Mutating a nanobody against a Leptospiraceae DUF2283 protein

The target is a DUF2283 domain-containing protein from Leptospiraceae, possibly a single domain of it.

Target sequence: MNQAEKFKKTLERYIDYRGIDIILHLKNGTVIELDKNRRLNGDIVIKNGKTGIVAEIEISEIQKAEFFAA

Starting nanobody (VHH), numbered sequentially along the chain: QVQLQESGGGLVQAGGSLRLSCAASGRTFSIYGMGWFRQAPGKEREFVATIFLKSGNIYYTDSVKGRFTISRDNAKNTVYLQMNSLKPDDTAVYYCAAASRSYIEVGDPESYDYWGQGTQVTVSS

Predicted complex (target, then binder):
Amino acid sequence: MNQAEKFKKTLERYIDYRGIDIILHLKNGTVIELDKNRRLNGDIVIKNGKTGIVAEIEISEIQKAEFFAA
Amino acid sequence: QVQLQESGGGLVQAGGSLRLSCAASGRTFSIYGMGWFRQAPGKEREFVATIFLKSGNIYYTDSVKGRFTISRDNAKNTVYLQMNSLKPDDTAVYYCAAASRSYIEVGDPESYDYWGQGTQVTVSS
Repeated sequence: MNQAEKFKKTLERYIDYRGIDIILHLKNGTVIELDKNRRLNGDIVIKNGKTGIVAEIEISEIQKAEFFAA
Repeated sequence: QVQLQESGGGLVQAGGSLRLSCAASGRTFSIYGMGWFRQAPGKEREFVATIFLKSGNIYYTDSVKGRFTISRDNAKNTVYLQMNSLKPDDTAVYYCAAASRSYIEVGDPESYDYWGQGTQVTVSS
């Protein structure tokens, strides 16, 4: 299993956990905190957007994810 | 480096239908999402619909759900907005927009890097 597949599996494992915070660091330097209304759909992370709809992030654009007890 | 051209606007009676088209040209391989915004006189530009080209996910503003359908053709460079059951409140300039960034706020115009010139839709009562 390559590093990209390991990363996706790790994200799949934790994205549904309640009680943890997830911070995404994108390859372009953007830092995104996922809220509780987060999900993974294929290769796309979906979260609540500040416009009242959603925001989408492609997994391929994520440099790293950090997981914290909330 | 990406140009967007809208077409299909016009005058239509309430209850009628229009189909808007947006053709993208240039360096289109970097586009992740395409969609439609609209702006009525004296109002801010409002999100209407977006389709994400890789995921296929589609999002609409609440006021158009069930009446408007966004789609794309097989060539991936053109998106459409089918507008049915049109109401006078749908009167606006409709803008095509395209996003080429890794993080996209669906309803936020600032997530979209490229914009068309707009096409007028007028719905008479």

All structures and binding effects described here come from computer modelling, not from measurement.

Round 1. The mutation is serine 102 to glycine, in CDR3, where the serine rests against the target's Glu61. Computed binding goes up sharply, and this variant becomes the working design. Gly102 forms a backbone-to-backbone hydrogen bond with target Glu58, while the binder's Tyr103, Glu105 and Gly107 gain contacts with target Leu26, Ala55 and Thr51, respectively. Removing the side chain probably lets the loop lie closer to the target's strand and extend its main-chain pairing.

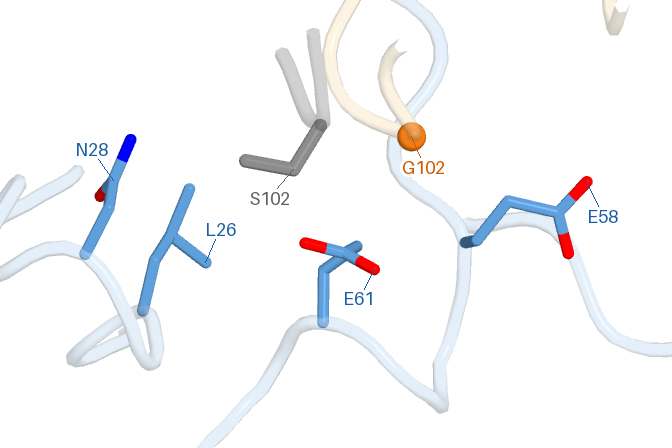
Serine 102 to glycine near target Leu26, Asn28, Glu58 and Glu61, with the old side chain in gray, the new residue in orange and target residues in blue. Dashes in these pictures mark polar contacts in a single prediction; the text goes by what most predictions agree on, which may be fewer bonds.

Round 2. Isoleucine 104, in CDR3, is changed to tyrosine. The isoleucine contributes a main-chain hydrogen bond to the backbone of target Glu56. By the model, the variant is far less likely to bind, and it is dropped. No reliable bound structure emerges, so its contacts cannot be read. A large ring may be hard to accommodate where the two backbones meet.

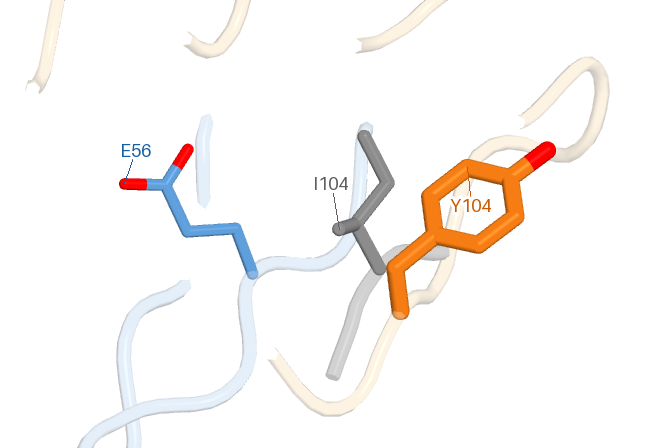
Isoleucine 104 to tyrosine, shown with target Glu56.

Round 3. The mutation is glutamate 105 to valine. This CDR3 glutamate lies against target Gly49, Lys50 and Ala55 and hydrogen-bonds to the Lys50 backbone. The predicted effect is strongly negative, so the glutamate stays. Val105 only grazes target Val54 and Ala55, and the binder's Phe47, Tyr59 and Val106 all lose contact with target Ile53. Short and nonpolar, valine cannot replace the hydrogen bond to the Lys50 loop, which seems to help seat the neighbouring residues too.

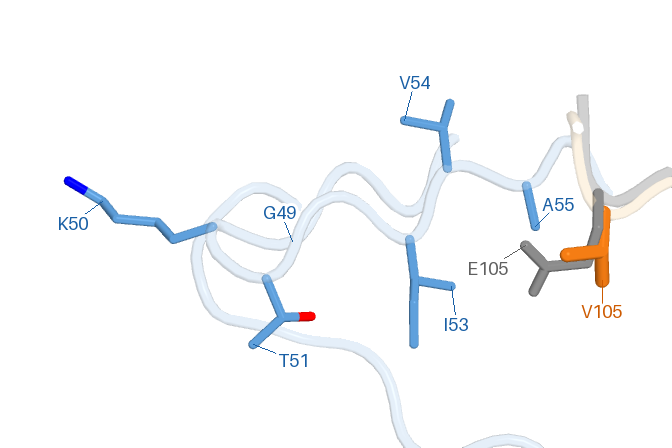
Glutamate 105 to valine, with target Gly49, Lys50, Thr51, Ile53, Val54 and Ala55.

Round 4. In CDR2, phenylalanine 52, whose ring sits against target Glu56, is changed to tryptophan. The mutation is predicted to destabilize the complex greatly and is not kept. Trp52 still touches Glu56, but the backbone hydrogen bond from binder Gly107 to target Thr51 disappears. The larger ring finds no new partner and may crowd the interface, although the contacts alone do not account for so large a loss.

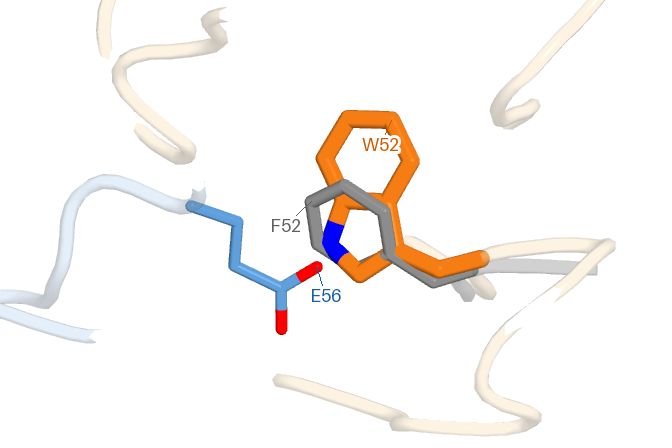
Phenylalanine 52 to tryptophan beside target Glu56.

Round 5. The mutation is isoleucine 104 to leucine, at the CDR3 position whose backbone pairs with target Glu56. Computed binding goes down, and isoleucine is retained. Leu104 makes the same hydrogen bond, so the contacts offer no explanation. Isoleucine branches at its beta carbon and favors an extended backbone, which may suit this strand-like segment better than either leucine or tyrosine.

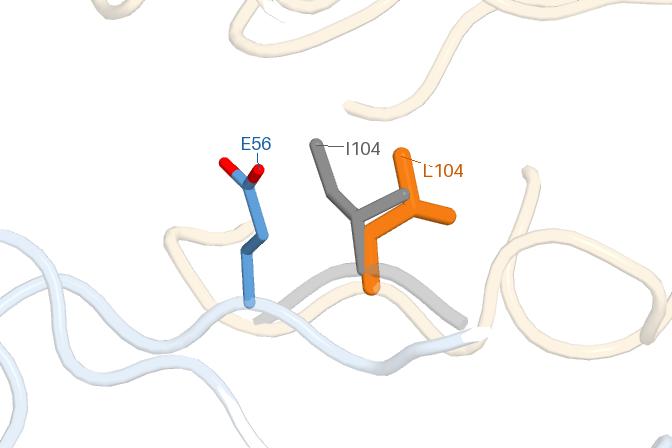
Isoleucine 104 to leucine, with target Glu56.

Round 6. Valine 106 is changed to tyrosine. The valine, in CDR3, nestles against target Ile53 and Val54 and shares a backbone hydrogen bond with the latter. The model rates the variant much less likely to bind, and the working design is unchanged. It cannot place the mutant on the target with any certainty. A compact hydrophobic side chain probably fits this patch, whereas a tyrosine ring could force the paired backbones apart.

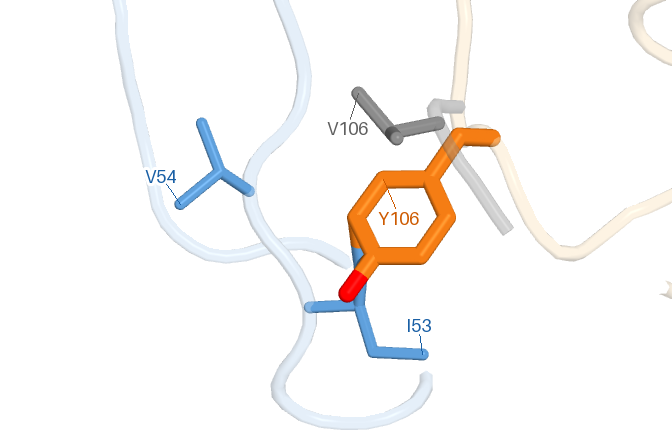
Valine 106 to tyrosine near target Ile53 and Val54.

Round 7. The mutation is tyrosine 32 to lysine, in CDR1, where the tyrosine leans on target Glu58. It is predicted to stabilize the complex and joins Gly102 in the working design. Lys32 keeps the contact and adds a salt bridge to Glu58. Elsewhere, binder Asn57 gains a hydrogen bond to target Asn41, and binder Gly107 loses its bond to target Thr51. The likely source of the gain is a positive charge placed next to an acidic side chain.

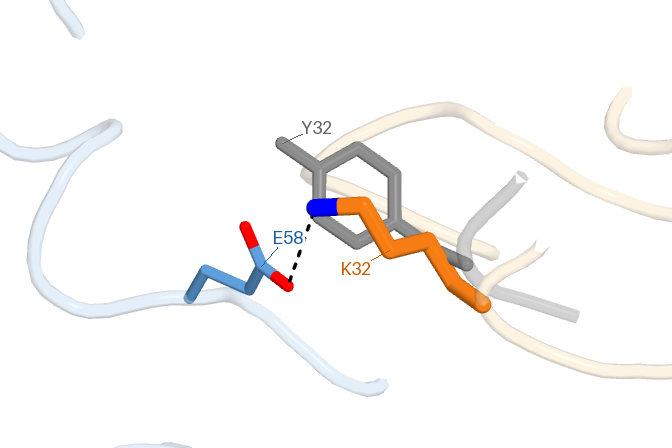
Tyrosine 32 to lysine beside target Glu58.

Round 8. Tyrosine 103, in CDR3, is changed to serine. Its ring covers a hydrophobic patch formed by target Leu26, Ile32, Ala55 and Ile57. Computed binding falls steeply, and the tyrosine is kept. Ser103 makes only marginal contact with the patch, while binder Glu105 leaves target Ala55 and gains a hydrogen bond to the backbone of target Thr51. Serine is evidently too small and polar to bury the surface that the ring covers.

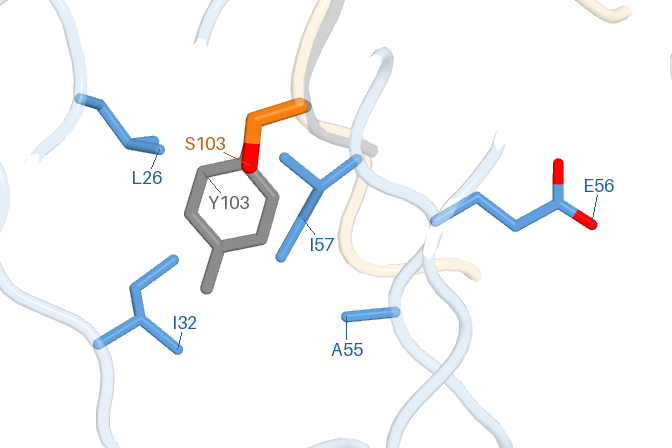
Tyrosine 103 to serine, with target Leu26, Ile32, Ala55, Glu56 and Ile57.

Round 9. The mutation is tyrosine 59 to arginine. This CDR2 tyrosine lies across target Ile53, Val54 and Glu56 and hydrogen-bonds to Glu56. The predicted effect is negative, and the variant is set aside. Arg59 turns toward target Thr51, Gly52 and Ile53 and hydrogen-bonds to them, forming no salt bridge with Glu56. Other contacts rearrange: binder Ser55 gains a hydrogen bond to Glu56, but binder Phe47 loses target Ile53 and binder Tyr103 loses target Ala55. The new bonds apparently do not repay the loss of a ring that provides both packing and a polar contact.

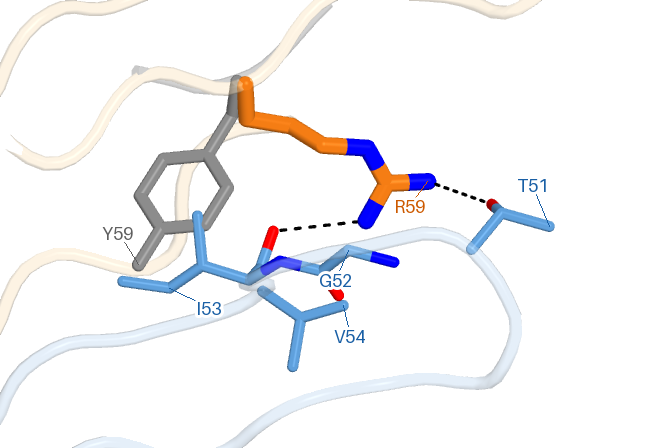
Tyrosine 59 to arginine, with the old binder laid onto the new pose and target Thr51, Gly52, Ile53 and Val54 drawn.

Round 10. Glycine 102, whose backbone is hydrogen-bonded to that of target Glu58, is changed to arginine. The variant is far less likely to bind, by the model, and glycine remains. No dependable docking arrangement is found. Although target Glu58 and Glu61 offer negative charge nearby, the close approach of the backbones probably leaves no room for a long side chain.

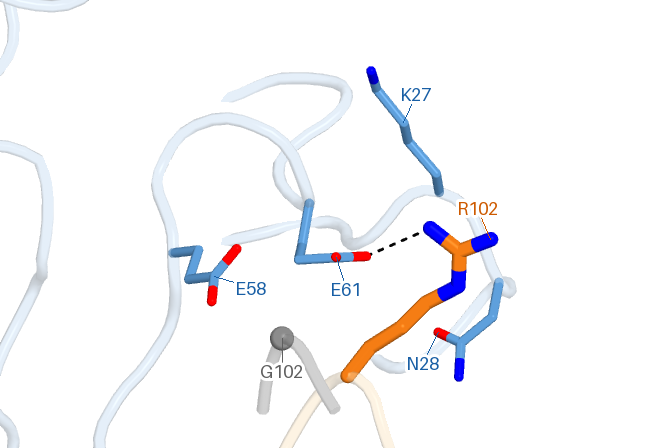
Glycine 102 to arginine among target Lys27, Asn28, Glu58 and Glu61.

Round 11. The mutation is phenylalanine 52 to tyrosine, adding a hydroxyl to the ring that contacts target Glu56. Computed binding drops a long way, so the mutation is discarded. Tyr52 keeps Glu56, reaches target Ile44 and hydrogen-bonds to target Glu58. Binder Gly107 regains its bond to target Thr51, and binder Glu105 loses target Ala55. This richer set of contacts does not explain the result, but as with tryptophan, extra bulk here may be the problem.

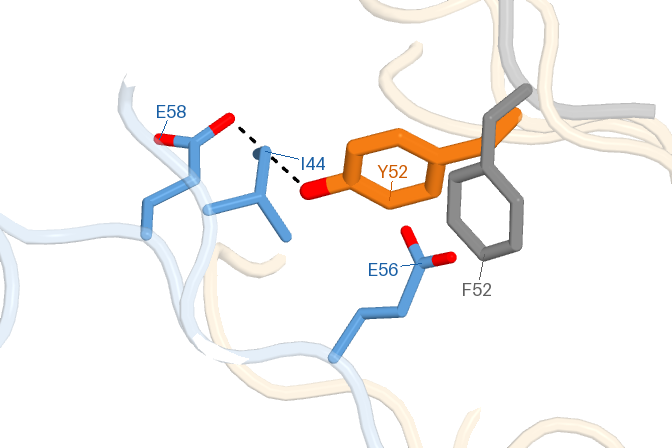
Phenylalanine 52 to tyrosine, with target Ile44, Glu56 and Glu58.

Round 12. Glycine 107, a CDR3 residue that only brushes target Thr51 and Ile53, is changed to arginine. The mutation is predicted to destabilize the complex and is not carried forward. Arg107 makes just faint contact with target Gly52 and Val54. Target Ile53 gains binder Glu105 as a neighbour but loses binder Phe47 and Tyr59, and binder Asn57 loses its bond to target Asn41. The added side chain seems to disturb the packing around Ile53 while contributing little itself.

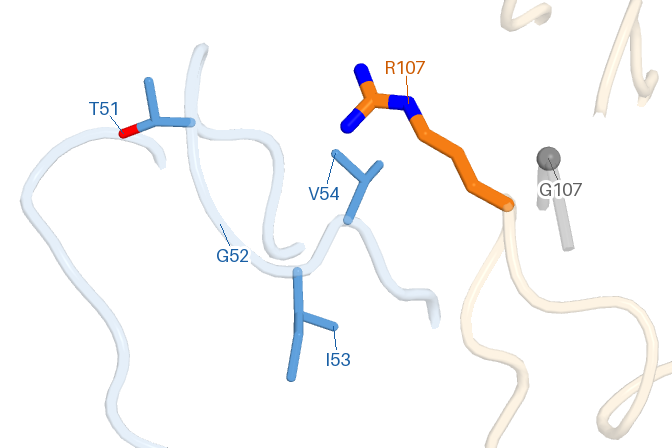
Glycine 107 to arginine near target Thr51, Gly52, Ile53 and Val54.

Round 13. The mutation is glycine 102 to asparagine, again at the residue that pairs with the backbone of target Glu58. The predicted effect is large and negative, leaving the working design as it is. Asn102 touches target Asn28 and Glu61 and hydrogen-bonds to Glu61, and binder Lys32 gains a salt bridge to Glu61. The backbone bond to Glu58, however, is gone. Serine also lacks that bond, which suggests that main-chain pairing here is worth more than side-chain contacts.

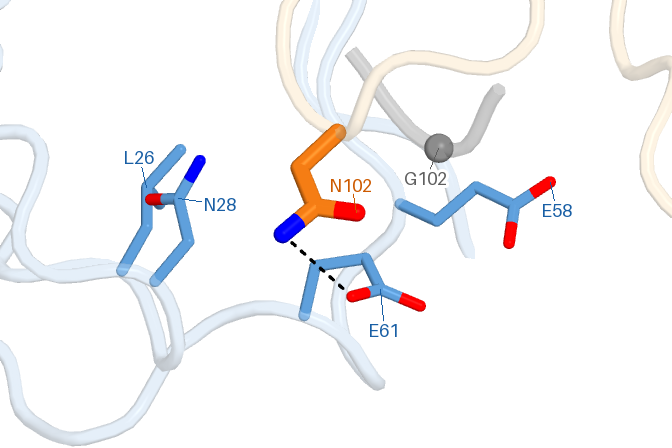
Glycine 102 to asparagine, with target Leu26, Asn28, Glu58 and Glu61.

Round 14. Glutamate 105 is changed to tyrosine. The glutamate contacts target Gly49, Lys50 and Ala55 and is hydrogen-bonded to the Lys50 main chain. By the model, binding becomes much less likely, and the variant is dropped. The complex has no trustworthy predicted structure. Since both small valine and large tyrosine do poorly, the site probably depends on the flexible reach and carboxylate of glutamate.

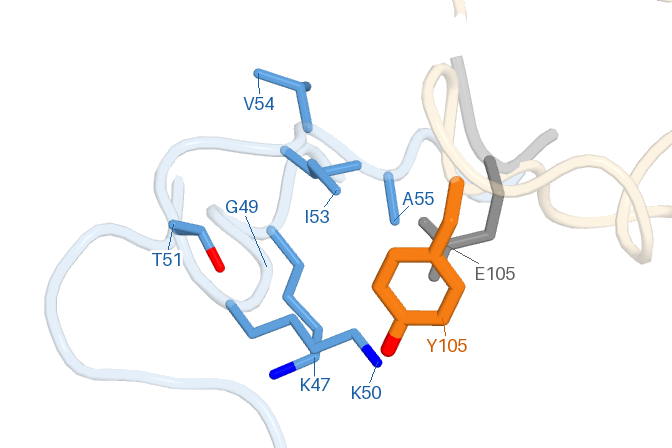
Glutamate 105 to tyrosine, with target Lys47, Gly49, Lys50, Thr51, Ile53, Val54 and Ala55.

Round 15. The mutation is glycine 107 to histidine, where the glycine sits at the fringe of target Thr51 and Ile53. Computed binding goes down markedly, and glycine is retained. His107 scarcely reaches target Val54. As with arginine, binder Phe47 and Tyr59 come away from target Ile53, and binder Ser55 gains a bond to target Glu56. The shared pattern suggests that the loop needs the small size or backbone freedom of glycine.

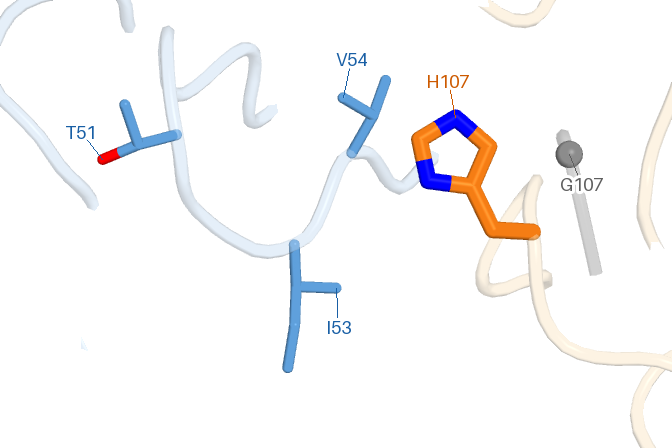
Glycine 107 to histidine near target Thr51, Ile53 and Val54.

Round 16. Isoleucine 104, paired through its backbone with target Glu56, is changed to aspartate. The model predicts severe destabilization of the complex, so the mutation is not adopted. It settles on no credible binding mode. Aspartate is a poor strand former and would put negative charge near Glu56. Like tyrosine and leucine, it also lacks the beta branch that may hold this segment extended.

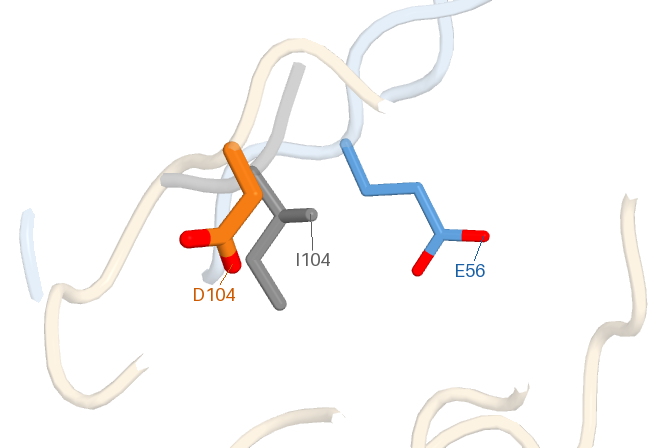
Isoleucine 104 to aspartate, with target Glu56.

Round 17. The mutation is phenylalanine 52 to alanine, removing the CDR2 ring that rests on target Glu56. The predicted effect is positive, and the variant becomes the working design. Ala52 hardly touches Glu56, but binder Ser55 now hydrogen-bonds to it and binder Lys54 lies against target Glu58. The contacts of binder Asn57 with target Asn41 and binder Tyr103 with target Ala55 are lost. Given the results for tryptophan and tyrosine, a small residue probably relieves crowding and lets CDR2 settle against the target.

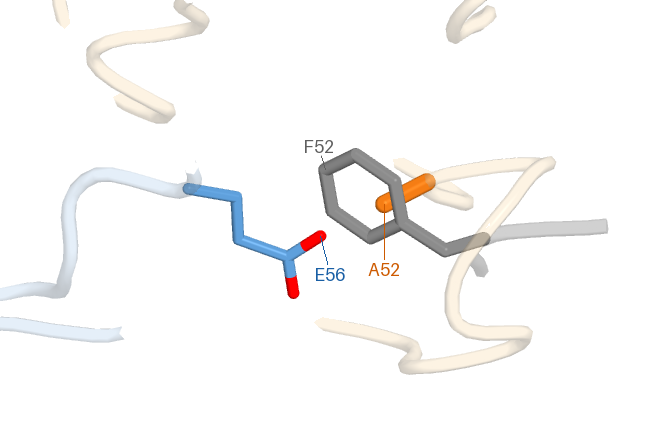
Phenylalanine 52 to alanine beside target Glu56.

The best design overall combines serine 102 to glycine, tyrosine 32 to lysine and phenylalanine 52 to alanine. It is far more likely to bind than the starting nanobody, by the model, and its interface is predicted with confidence.

Final sequence: QVQLQESGGGLVQAGGSLRLSCAASGRTFSIKGMGWFRQAPGKEREFVATIALKSGNIYYTDSVKGRFTISRDNAKNTVYLQMNSLKPDDTAVYYCAAASRGYIEVGDPESYDYWGQGTQVTVSS

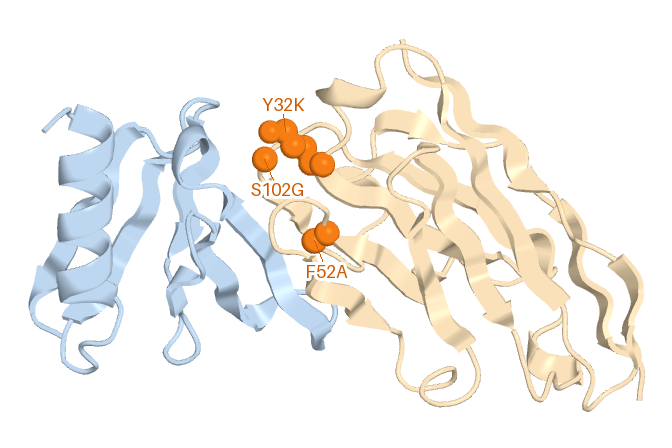
The whole final complex, with the target in pale blue, the binder in pale orange and the side chains that differ from the start as orange spheres.

The predictions favor a binder whose CDR3 runs along the target's strand from Ile53 to Glu58, with the backbones of binder Gly102, Ile104 and Val106 bonded to target Glu58, Glu56 and Val54. They favor glycine at 102 and 107 and compact, beta-branched hydrophobic residues at 104 and 106. Between these, binder position 103 prefers a large ring over target Leu26, Ile32 and Ile57, and position 105 a glutamate that reaches the backbone of target Lys50.

Outside CDR3, the model favors lysine at binder position 32 opposite target Glu58, a small residue at 52, and tyrosine at 59 spanning target Ile53 to Glu56. The final model also has binder Ser55 and Asn57 bonded to target Glu56, binder Lys54 against target Ile44 and Glu58, framework Phe47 against target Ile53, and binder Asp108 in a salt bridge with target Lys50, though these positions are untested. The predictions argue against added bulk at binder positions 52, 102, 104, 106 and 107, negative charge at 104, and trading backbone pairing or aromatic packing for extra side-chain hydrogen bonds.